Phosphopantetheine adenylyltransferase is an enzyme of coenzyme A biosynthesis, and the version targeted here came from Actinomycetes.

Target sequence: MRVCCPGSFDPVTNGHIDVFTRAARMFDEVTVLVTYNPNKSGLFTPQERIDLIQGALADHGGPEVSKITVDTWDSLLVDYLSDHEIPALVKGLRSSLDYEYELPMAQMNQRLTGVDTFFLLTDPKYGYVSSSICKEVAKYGGDVHGLLPENVADAVAERYRAD

The site centred on a largely hydrophobic helical stretch from L97 to T113, flanked by the T35–K40 loop and the D74–V78 segment. The binder was an antibody Fv.

Starting design: VH: EVQLVESGGGLVQPGGSLRLSCAASGFTVSNYSMHWVRQATGKGLEWVSGIYARDITEYPDSVKGRFTISRENAKNSLYLQMNSLRAGDTAVYYCARDPNMMTLDKLGFDVWGQGTTVTVSS VL: DIQMTQSPSTLSASVGDRVTITCRASQSVGLVLAWYQQKPGKAPKLLIYKASSLESGVPSRFSGSGSGTEFTLTISSLQPDDFATYYCKQELLISTFGQGTKVEIK

This is the structural model for those sequences.
């Protein structure tokens, strides 16, 4: 079965990498799909996000990494899934609050597109890790190594130093 | 610049028909969930139609069977066909955008037009 | 349909006051709730989505909380620009607004 892990990944976190690699152990193919709103700028461009994810996966290693493809999409998600014959999404859950949002979203997506969502429980050590928290920590000069992949942590530190 | 501009409002008799248009600029209308919301003078907001991925449409019971939402991708425009109009349909009609289908991480009407006025009067 | 009930319907307050508006859903909506601000003669403006996430450009004095059936919008220190009508809206497929809360100058 082919599955998709969609998200903005601006930037990708260790929690995301954990989800991608666990999905790759359970499913035949995993597409990590960088989705973005072209009307909003992020910390990184879509191509930069792809490069950071690919670097993080290469550093992680393991045979399952060969089953992971990273791509970007600037249009309707369901069109990508249909074009690539992907029947399901995989998302990580960090807490019960994540579920309070992700459950209604999954139900709406099933109703509107027929696409099902699998949930993976995030390793508890990543329970507080998000792209937004990591950006906030780095903005105030905090160290994000250990929260983000090493290449990503370096890129985030460099981006805020250039400011 | 992201913008929505409604047109086509006016005075119409009960039982009549009217077609509202909403021109979008700065984004592709077919990539978003698009909606119509109305507000009668001195009253609250009422959602009256939505169009989603794969042109799935939804309506509240108050307008179901009388109103039809549609879009025309070539003109980057949203429409509301209103038939069998009643005095209770008198309102300002707004079109609105929801980014849900693009990002899957946000629900909310982040772009609104200025509204167009529909008056149903005998 | 999920009914949304706001409390109070009208609220009188002074600049600098802490203002709290509540919204109750007839059944659980999880975190799928947004808050909108509307000034007379203007279209609504999104303030908060996902119950507690601030929309870009919204002042930090606005905050949202709650989940399931009970939600709160708070303005920590009311400013002159904040006198408006506020609506909650559940953002599910058949969406519904609350009836609105008008915040007036005392």
């Amino acid at each position: 079965m082919r599955v998709c892990c969609p998200g903005s990944f601006d930037p990708v976190t260790n929690g995301h990498i954990d989800v991608f690699t666990r999905a790759a152990r359970m499913f035949d193919e995993v597409t990590v799909l960088v989705t973005y709103n072209p009307n909003k700028s992020g910390l990184f461009t879509p191509q930069e996000r792809i490069d950071l994810i690919q670097g993080a996966l290469a550093d992680h290693g393991g045979p399952e990494v060969s089953k992971i493809t990273v791509d970007t999409w600037d249009s309707l998600l369901v069109d990508y899934l249909s074009d690539h014959e992907i029947p399901a999404l995989v998302k990580g859950l960090r807490s019960s609050l994540d579920y309070e949002y992700e459950l209604p979203m999954a139900q709406m997506n099933q109703r509107l597109t027929g696409v099902d969502t699998f949930f993976l429980l995030t390793d508890p050590k990543y329970g507080y890790v998000s792209s937004s928290i990591c950006k906030e920590v780095a903005k105030y000069g905090g160290d994000v190594h250990g929260l983000l992949p090493e290449n990503v942590a370096d890129a985030v530190a460099e981006r805020y130093r250039a400011d | 610049e992201v913008q929505l501009v409604e047109s086509g409002g006016g005075l119409v008799q009960p039982g009549g028909s009217l077609r509202l248009s909403c021109a979008a600029s700065g984004f592709t209308v077919s990539n978003y969930s698009m909606h119509w919301v109305r507000q009668a003078t001195g009253k609250g907001l009422e959602w009256v139609s939505g169009i989603y991925a794969r042109d799935i449409t939804e309506y509240p019971d108050s307008v179901k069977g009388r109103f039809t939402i549609s879009r025309e991708n070539a003109k980057n425009s949203l429409y509301l066909q209103m038939n069998s109009l009643r005095a209770g349909d008198t309102a300002v009609y707004y079109c609105a955008r929801d980014p849900n289908m693009m990002t899957l991480d946000k629900l909310g009407f982040d772009v609104w037009g200025q509204g167009t006025t529909v008056t149903v009067s005998s | 349909d999920i009914q949304m009930t706001q409390s109070p319907s009208t609220l009188s307050a002074s600049v600098g006051d802490r203002v709290t508006i509540t919204c109750r859903a007839s059944q659980s909506v999880g975190l799928v709730l947004a808050w909108y601000q509307q000034k007379p003669g203007k279209a609504p403006k999104l303030l908060i989505y996902k119950a507690s996430s601030l929309e870009s450009g919204v002042p930090s004095r606005f905050s949202g909380s709650g989940s399931g059936t009970e939600f709160t919008l708070t303005i920590s220190s009311l400013q002159p620009d904040d006198f408006a009508t506020y609506y909650c809206k559940q953002e599910l497929l058949i969406s519904t607004f609350g009836q609105g809360t008008k915040v007036e100058i005392k």

Numbering is sequential along each chain. Binder residues are marked VH or VL, and unmarked residues belong to the target. All structures and outcomes came from a prediction model and may not match real binding. Each round made a replacement in the parent, the best design up to that point.

Round 1 made VH K106R in CDR-H3, where the lysine only grazed Y101. Predicted binding went up against the parent, and the replacement was kept. The arginine lay against M105 and M108 and hydrogen-bonded to Y101 through its backbone, largely taking over from VH L107. VH D105 gained a hydrogen bond to Y101 and VL E55 a salt bridge to K40, though VL L31 lost its backbone bond to E100. Arginine's broad, flat tip may have suited the methionine surface better than lysine's.

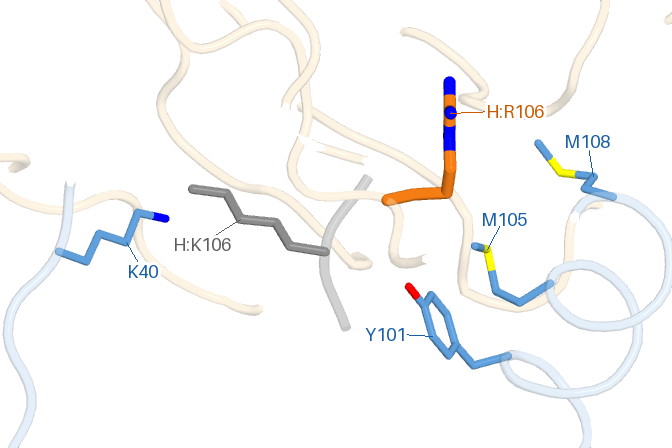
VH K106R near K40, Y101, M105 and M108, with the old side chain gray, the new one orange and target residues blue. The close-ups each come from a single predicted structure, whose polar contacts are dashed; the text counts only contacts that most of the models share.

Round 2 made VL L31A in CDR-L1, at a leucine resting on L97 and Y101. By the model's reckoning, the variant was a stronger binder than the parent, and it was carried forward. Alanine gave up L97 but touched E100 and Y101 and restored the backbone-to-backbone hydrogen bond with E100, which framework residue VL S67 now also reached. The smaller side chain probably let the loop settle closer to the helix.

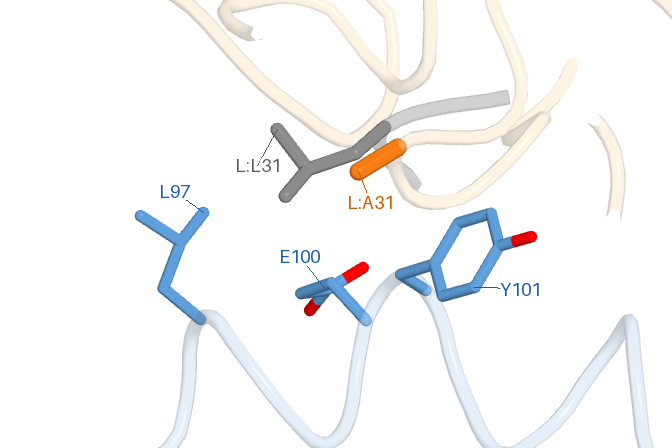
VL L31A with L97, E100 and Y101.

Round 3 tried VL L93P in CDR-L3, where leucine sat against M108, R111 and L112. Compared with the parent, the variant showed a predicted loss of affinity and was dropped. Proline touched the same residues and VL L92 settled onto P104, but VH D105 no longer lay against Y101. The contacts explained little, although proline's rigid ring may have strained the loop.

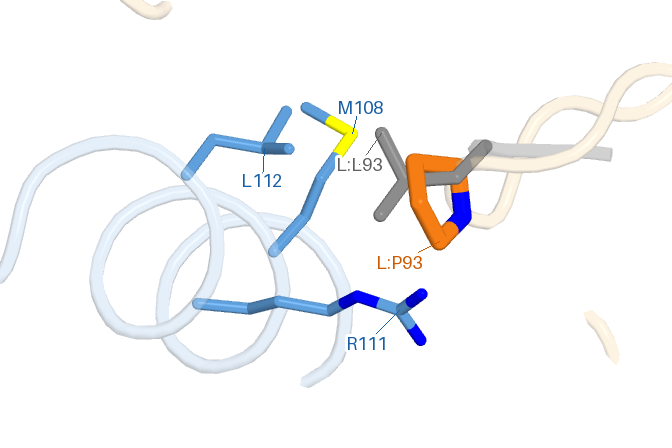
VL L93P with M108, R111 and L112.

Round 4 made VL Y49R, at a framework tyrosine in marginal contact with K40. Computed binding rose, and this variant became the parent. The arginine had no consistent contact with the target, but VH N31 now met S75, VH M101 met L112 and VH M102 met P38. The benefit therefore seemed indirect, perhaps a change in how the heavy-chain loops were seated.

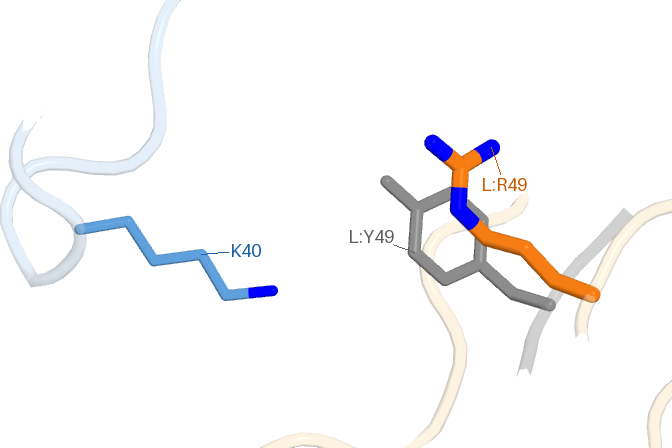
VL Y49R with K40.

Round 5 tried VL G30A in CDR-L1, where glycine just brushed E100. The model rated the variant a far weaker binder than the parent, which was retained. The new methyl group met P104, and VL S67 hydrogen-bonded to E100. However, the backbone bonds from VH M101 to L77 and from VH R106 to Y101 disappeared, as did the contact of VH V2 with N39. Even this small addition may have tilted the Fv, or the loop may have needed a conformation favoured by glycine.

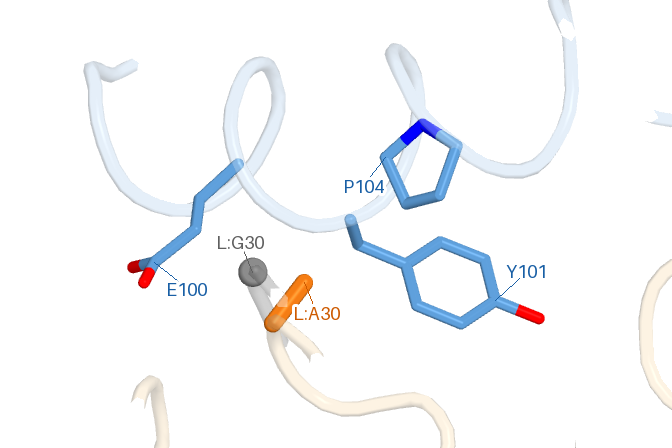
VL G30A with E100, Y101 and P104.

Round 6 tried VH I56T in CDR-H2, at an isoleucine lying on R111 and L112. Modelled affinity was lower than the parent's, so isoleucine stayed. Threonine held on to L112 alone. VH R97 gained a hydrogen bond to N39, but VH R54 lost its bond to the L112 backbone and VH M101 left that residue. A smaller, more polar side chain probably covered this nonpolar patch less well.

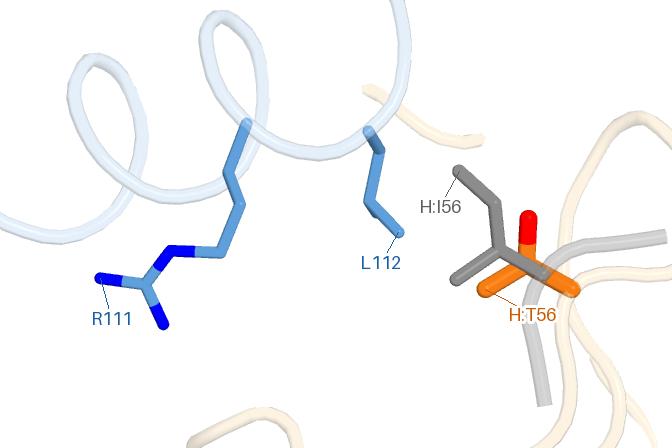
VH I56T with R111 and L112.

Round 7 tried VH Y52L, also in CDR-H2, where the tyrosine pressed against L112. Predicted binding went down, and the parent stood. Leucine hardly reached L112. VH A53 picked up L76 and VH R54 picked up V78, but the VH R54 bond to the L112 backbone, the VH E58 salt bridge to R111 and the VH M101 contact with L76 were lost. The aromatic ring may have both covered L112 and positioned its neighbours.

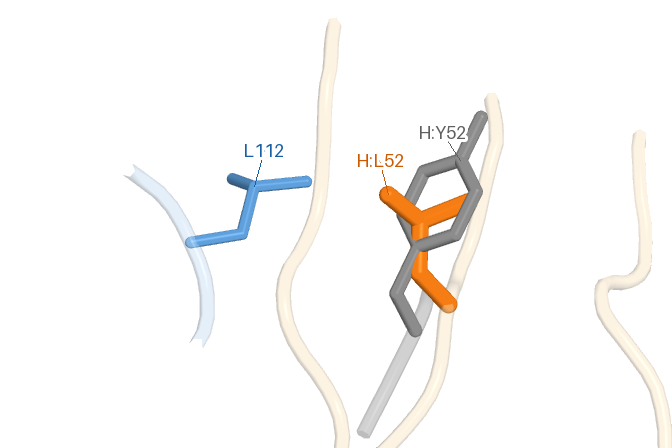
VH Y52L with L112.

Round 8 tried VH L104K in CDR-H3. The leucine nestled against L77 and N109, and its backbone hydrogen-bonded to N109. By the model's estimate, the variant bound far more weakly than the parent, and it was discarded. Lysine found no stable partner, and the contacts of VH V2 with N39, VH N31 with S75 and VH M102 with P38 also went. The likely cause was the loss of a hydrophobic anchor, perhaps worsened by placing a positive charge near K91.

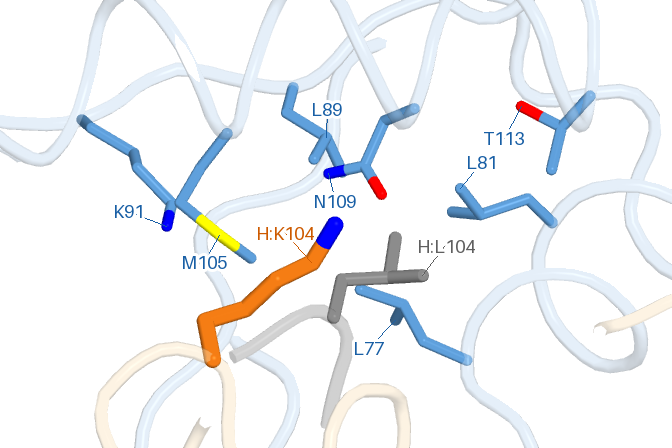
VH L104K with L77, L81, L89, K91, M105, N109 and T113.

Round 9 tried VH Y52M, returning to the tyrosine on L112. Against the parent, the variant showed a large drop in predicted affinity and was set aside. Methionine made no lasting target contact, VH M101 left L112, and VH M102 left P38 and S75. VH D105 formed a salt bridge with K91 but also came close to the like-charged E102. Together with the leucine result, this suggested that the position needed the ring's shape and that hydrophobicity alone was not enough.

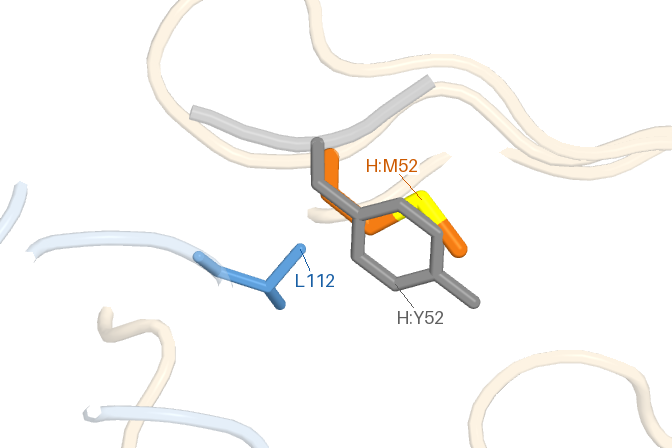
VH Y52M with L112.

Round 10 tried VH T103L in CDR-H3, where threonine lightly touched T35 and L77. Computed binding fell, and the replacement was not kept. Leucine still only skimmed L77, while VH M101 lost both its backbone bond to L77 and its contact with L112, and VH V2 left N39. The extra bulk apparently disturbed the loop without finding a surface to cover.

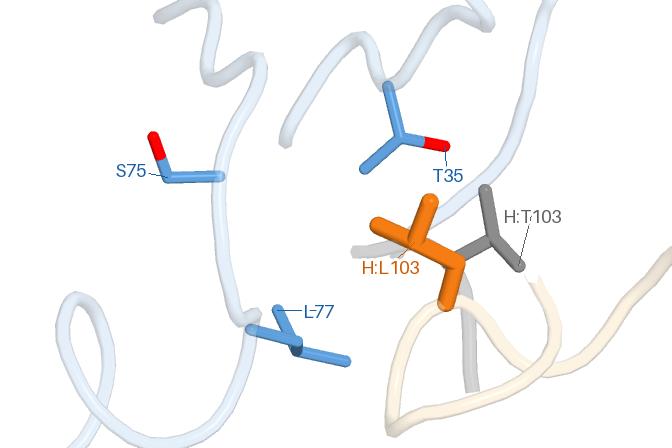
VH T103L with T35, S75 and L77.

Round 11 tried VH L104S, again at the leucine that engaged L77 and N109. The model judged the variant a much weaker binder than the parent, so leucine remained. Serine hydrogen-bonded to K91, VH R54 bonded to the T113 backbone and VH L107 met M105. However, VH M101 lost its backbone bond to L77, and VH D105 came away from Y101. As with lysine, a polar side chain seemed unable to stand in for the hydrophobic anchor, even with a hydrogen bond of its own.

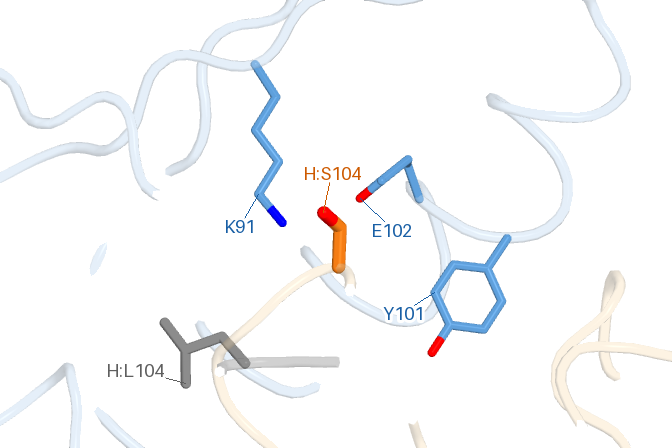
VH L104S with K91, Y101 and E102, the old binder superimposed on the new pose.

Round 12 tried VL V32A in CDR-L1, at a valine fitted against Y101, P104 and M105. Predicted affinity was far below the parent's, and the variant was dropped. Alanine had no reliable contact with the target. VH L107 moved onto M105, but the backbone bonds from VH M101 to L77 and from VH L104 to N109 were lost, along with the VH M102 contact with P38. Trimming the valine probably left a gap at the helix that unsettled CDR-H3 as well.

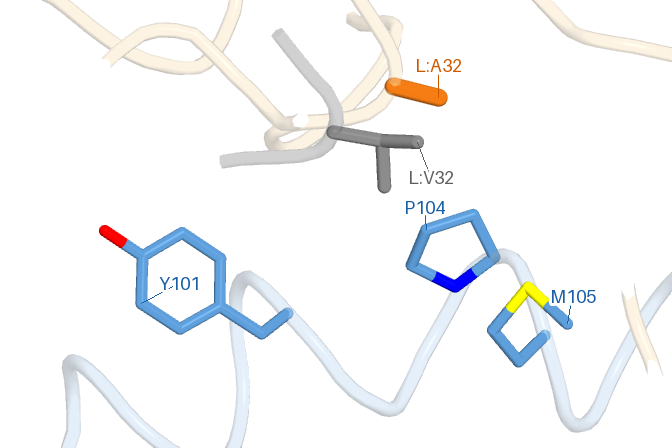
VL V32A with Y101, P104 and M105.

Round 13 tried VL L92N in CDR-L3, where leucine made glancing contact with P104 and M108. Modelled binding fell sharply, leaving the parent unchanged. Asparagine just touched M108, and VL V32 lost M105. These small changes did not account for so large a drop. The leucine may have supported neighbouring loops, or an amide may have been costly to bury beside the nonpolar helix face.

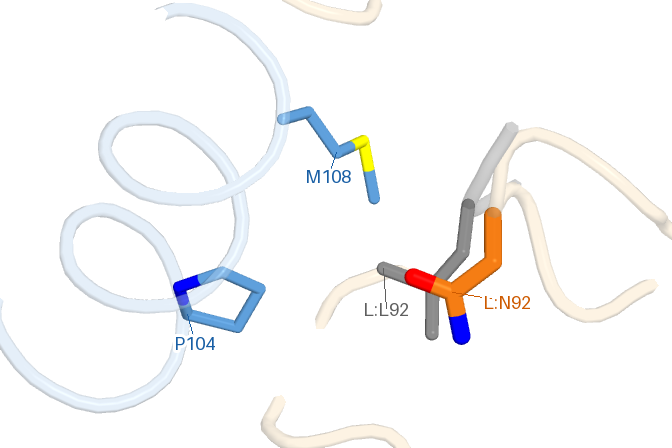
VL L92N with P104 and M108.

Round 14 tried VH D110E in CDR-H3, at an aspartate hydrogen-bonded to N37. In the model, the variant was a weaker binder than the parent, and it was not kept. Glutamate held no contact with the target. VH R54 bonded to the T113 backbone, but VH V2 left N39, VH N31 left S75 and VH M101 left L76. Since the charge was unchanged, the extra length probably spoiled the geometry of the bond to N37.

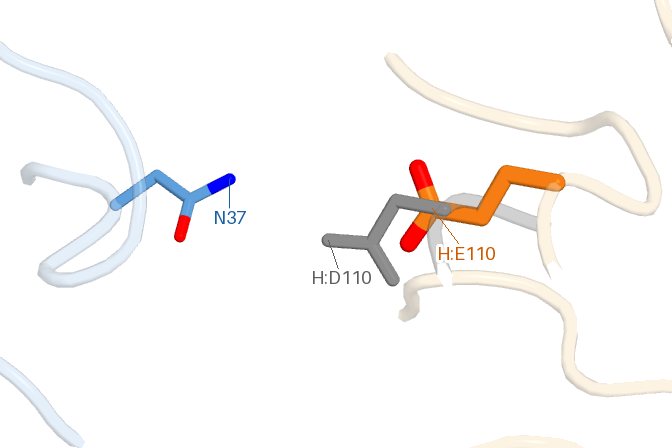
VH D110E with N37.

The best design overall was the one from round 4, VH K106R + VL L31A + VL Y49R. It was predicted to bind far better than the starting design, and its interface was modelled with confidence.

Final design: VH: EVQLVESGGGLVQPGGSLRLSCAASGFTVSNYSMHWVRQATGKGLEWVSGIYARDITEYPDSVKGRFTISRENAKNSLYLQMNSLRAGDTAVYYCARDPNMMTLDRLGFDVWGQGTTVTVSS VL: DIQMTQSPSTLSASVGDRVTITCRASQSVGAVLAWYQQKPGKAPKLLIRKASSLESGVPSRFSGSGSGTEFTLTISSLQPDDFATYYCKQELLISTFGQGTKVEIK

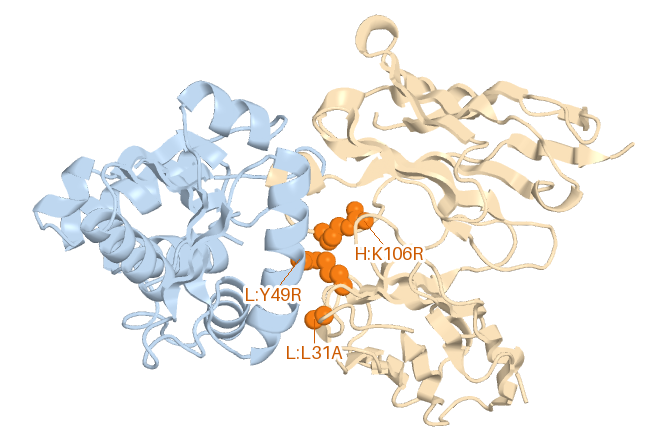
The final complex, with the target pale blue, the binder pale orange and the side chains that differ from the start as orange spheres.

The predictions favoured close nonpolar cover of the helix from Y101 to L112, with CDR-H3 anchored beside L77. That meant leucine at VH 104 against L77 and N109, valine at VL 32 against Y101, P104 and M105, and arginine over lysine at VH 106 against M105. Around L112 they favoured an aromatic ring at VH 52 and the hydrophobic VH I56 and VL L93. Near E100 small residues did best, with glycine at VL 30 and alanine at VL 31. Arginine at VL 49 appeared to help indirectly.

Polar contacts framed this core. They included backbone hydrogen bonds involving L77, E100, Y101, N109 and L112, salt bridges from VH E58 to R111 and from VL E55 to K40, and a bond to N37 for which the short aspartate at VH 110 was preferred.

The predictions argued against polar or charged side chains at VH 104, VH 56 and VL 92, aliphatic substitutes for VH Y52, proline at VL 93, a smaller residue at VL 32, and added bulk at VL 30 or VH 103. Several of these made new contacts and still fared worse in the model, often while loosening the hold of CDR-H3 elsewhere on the site.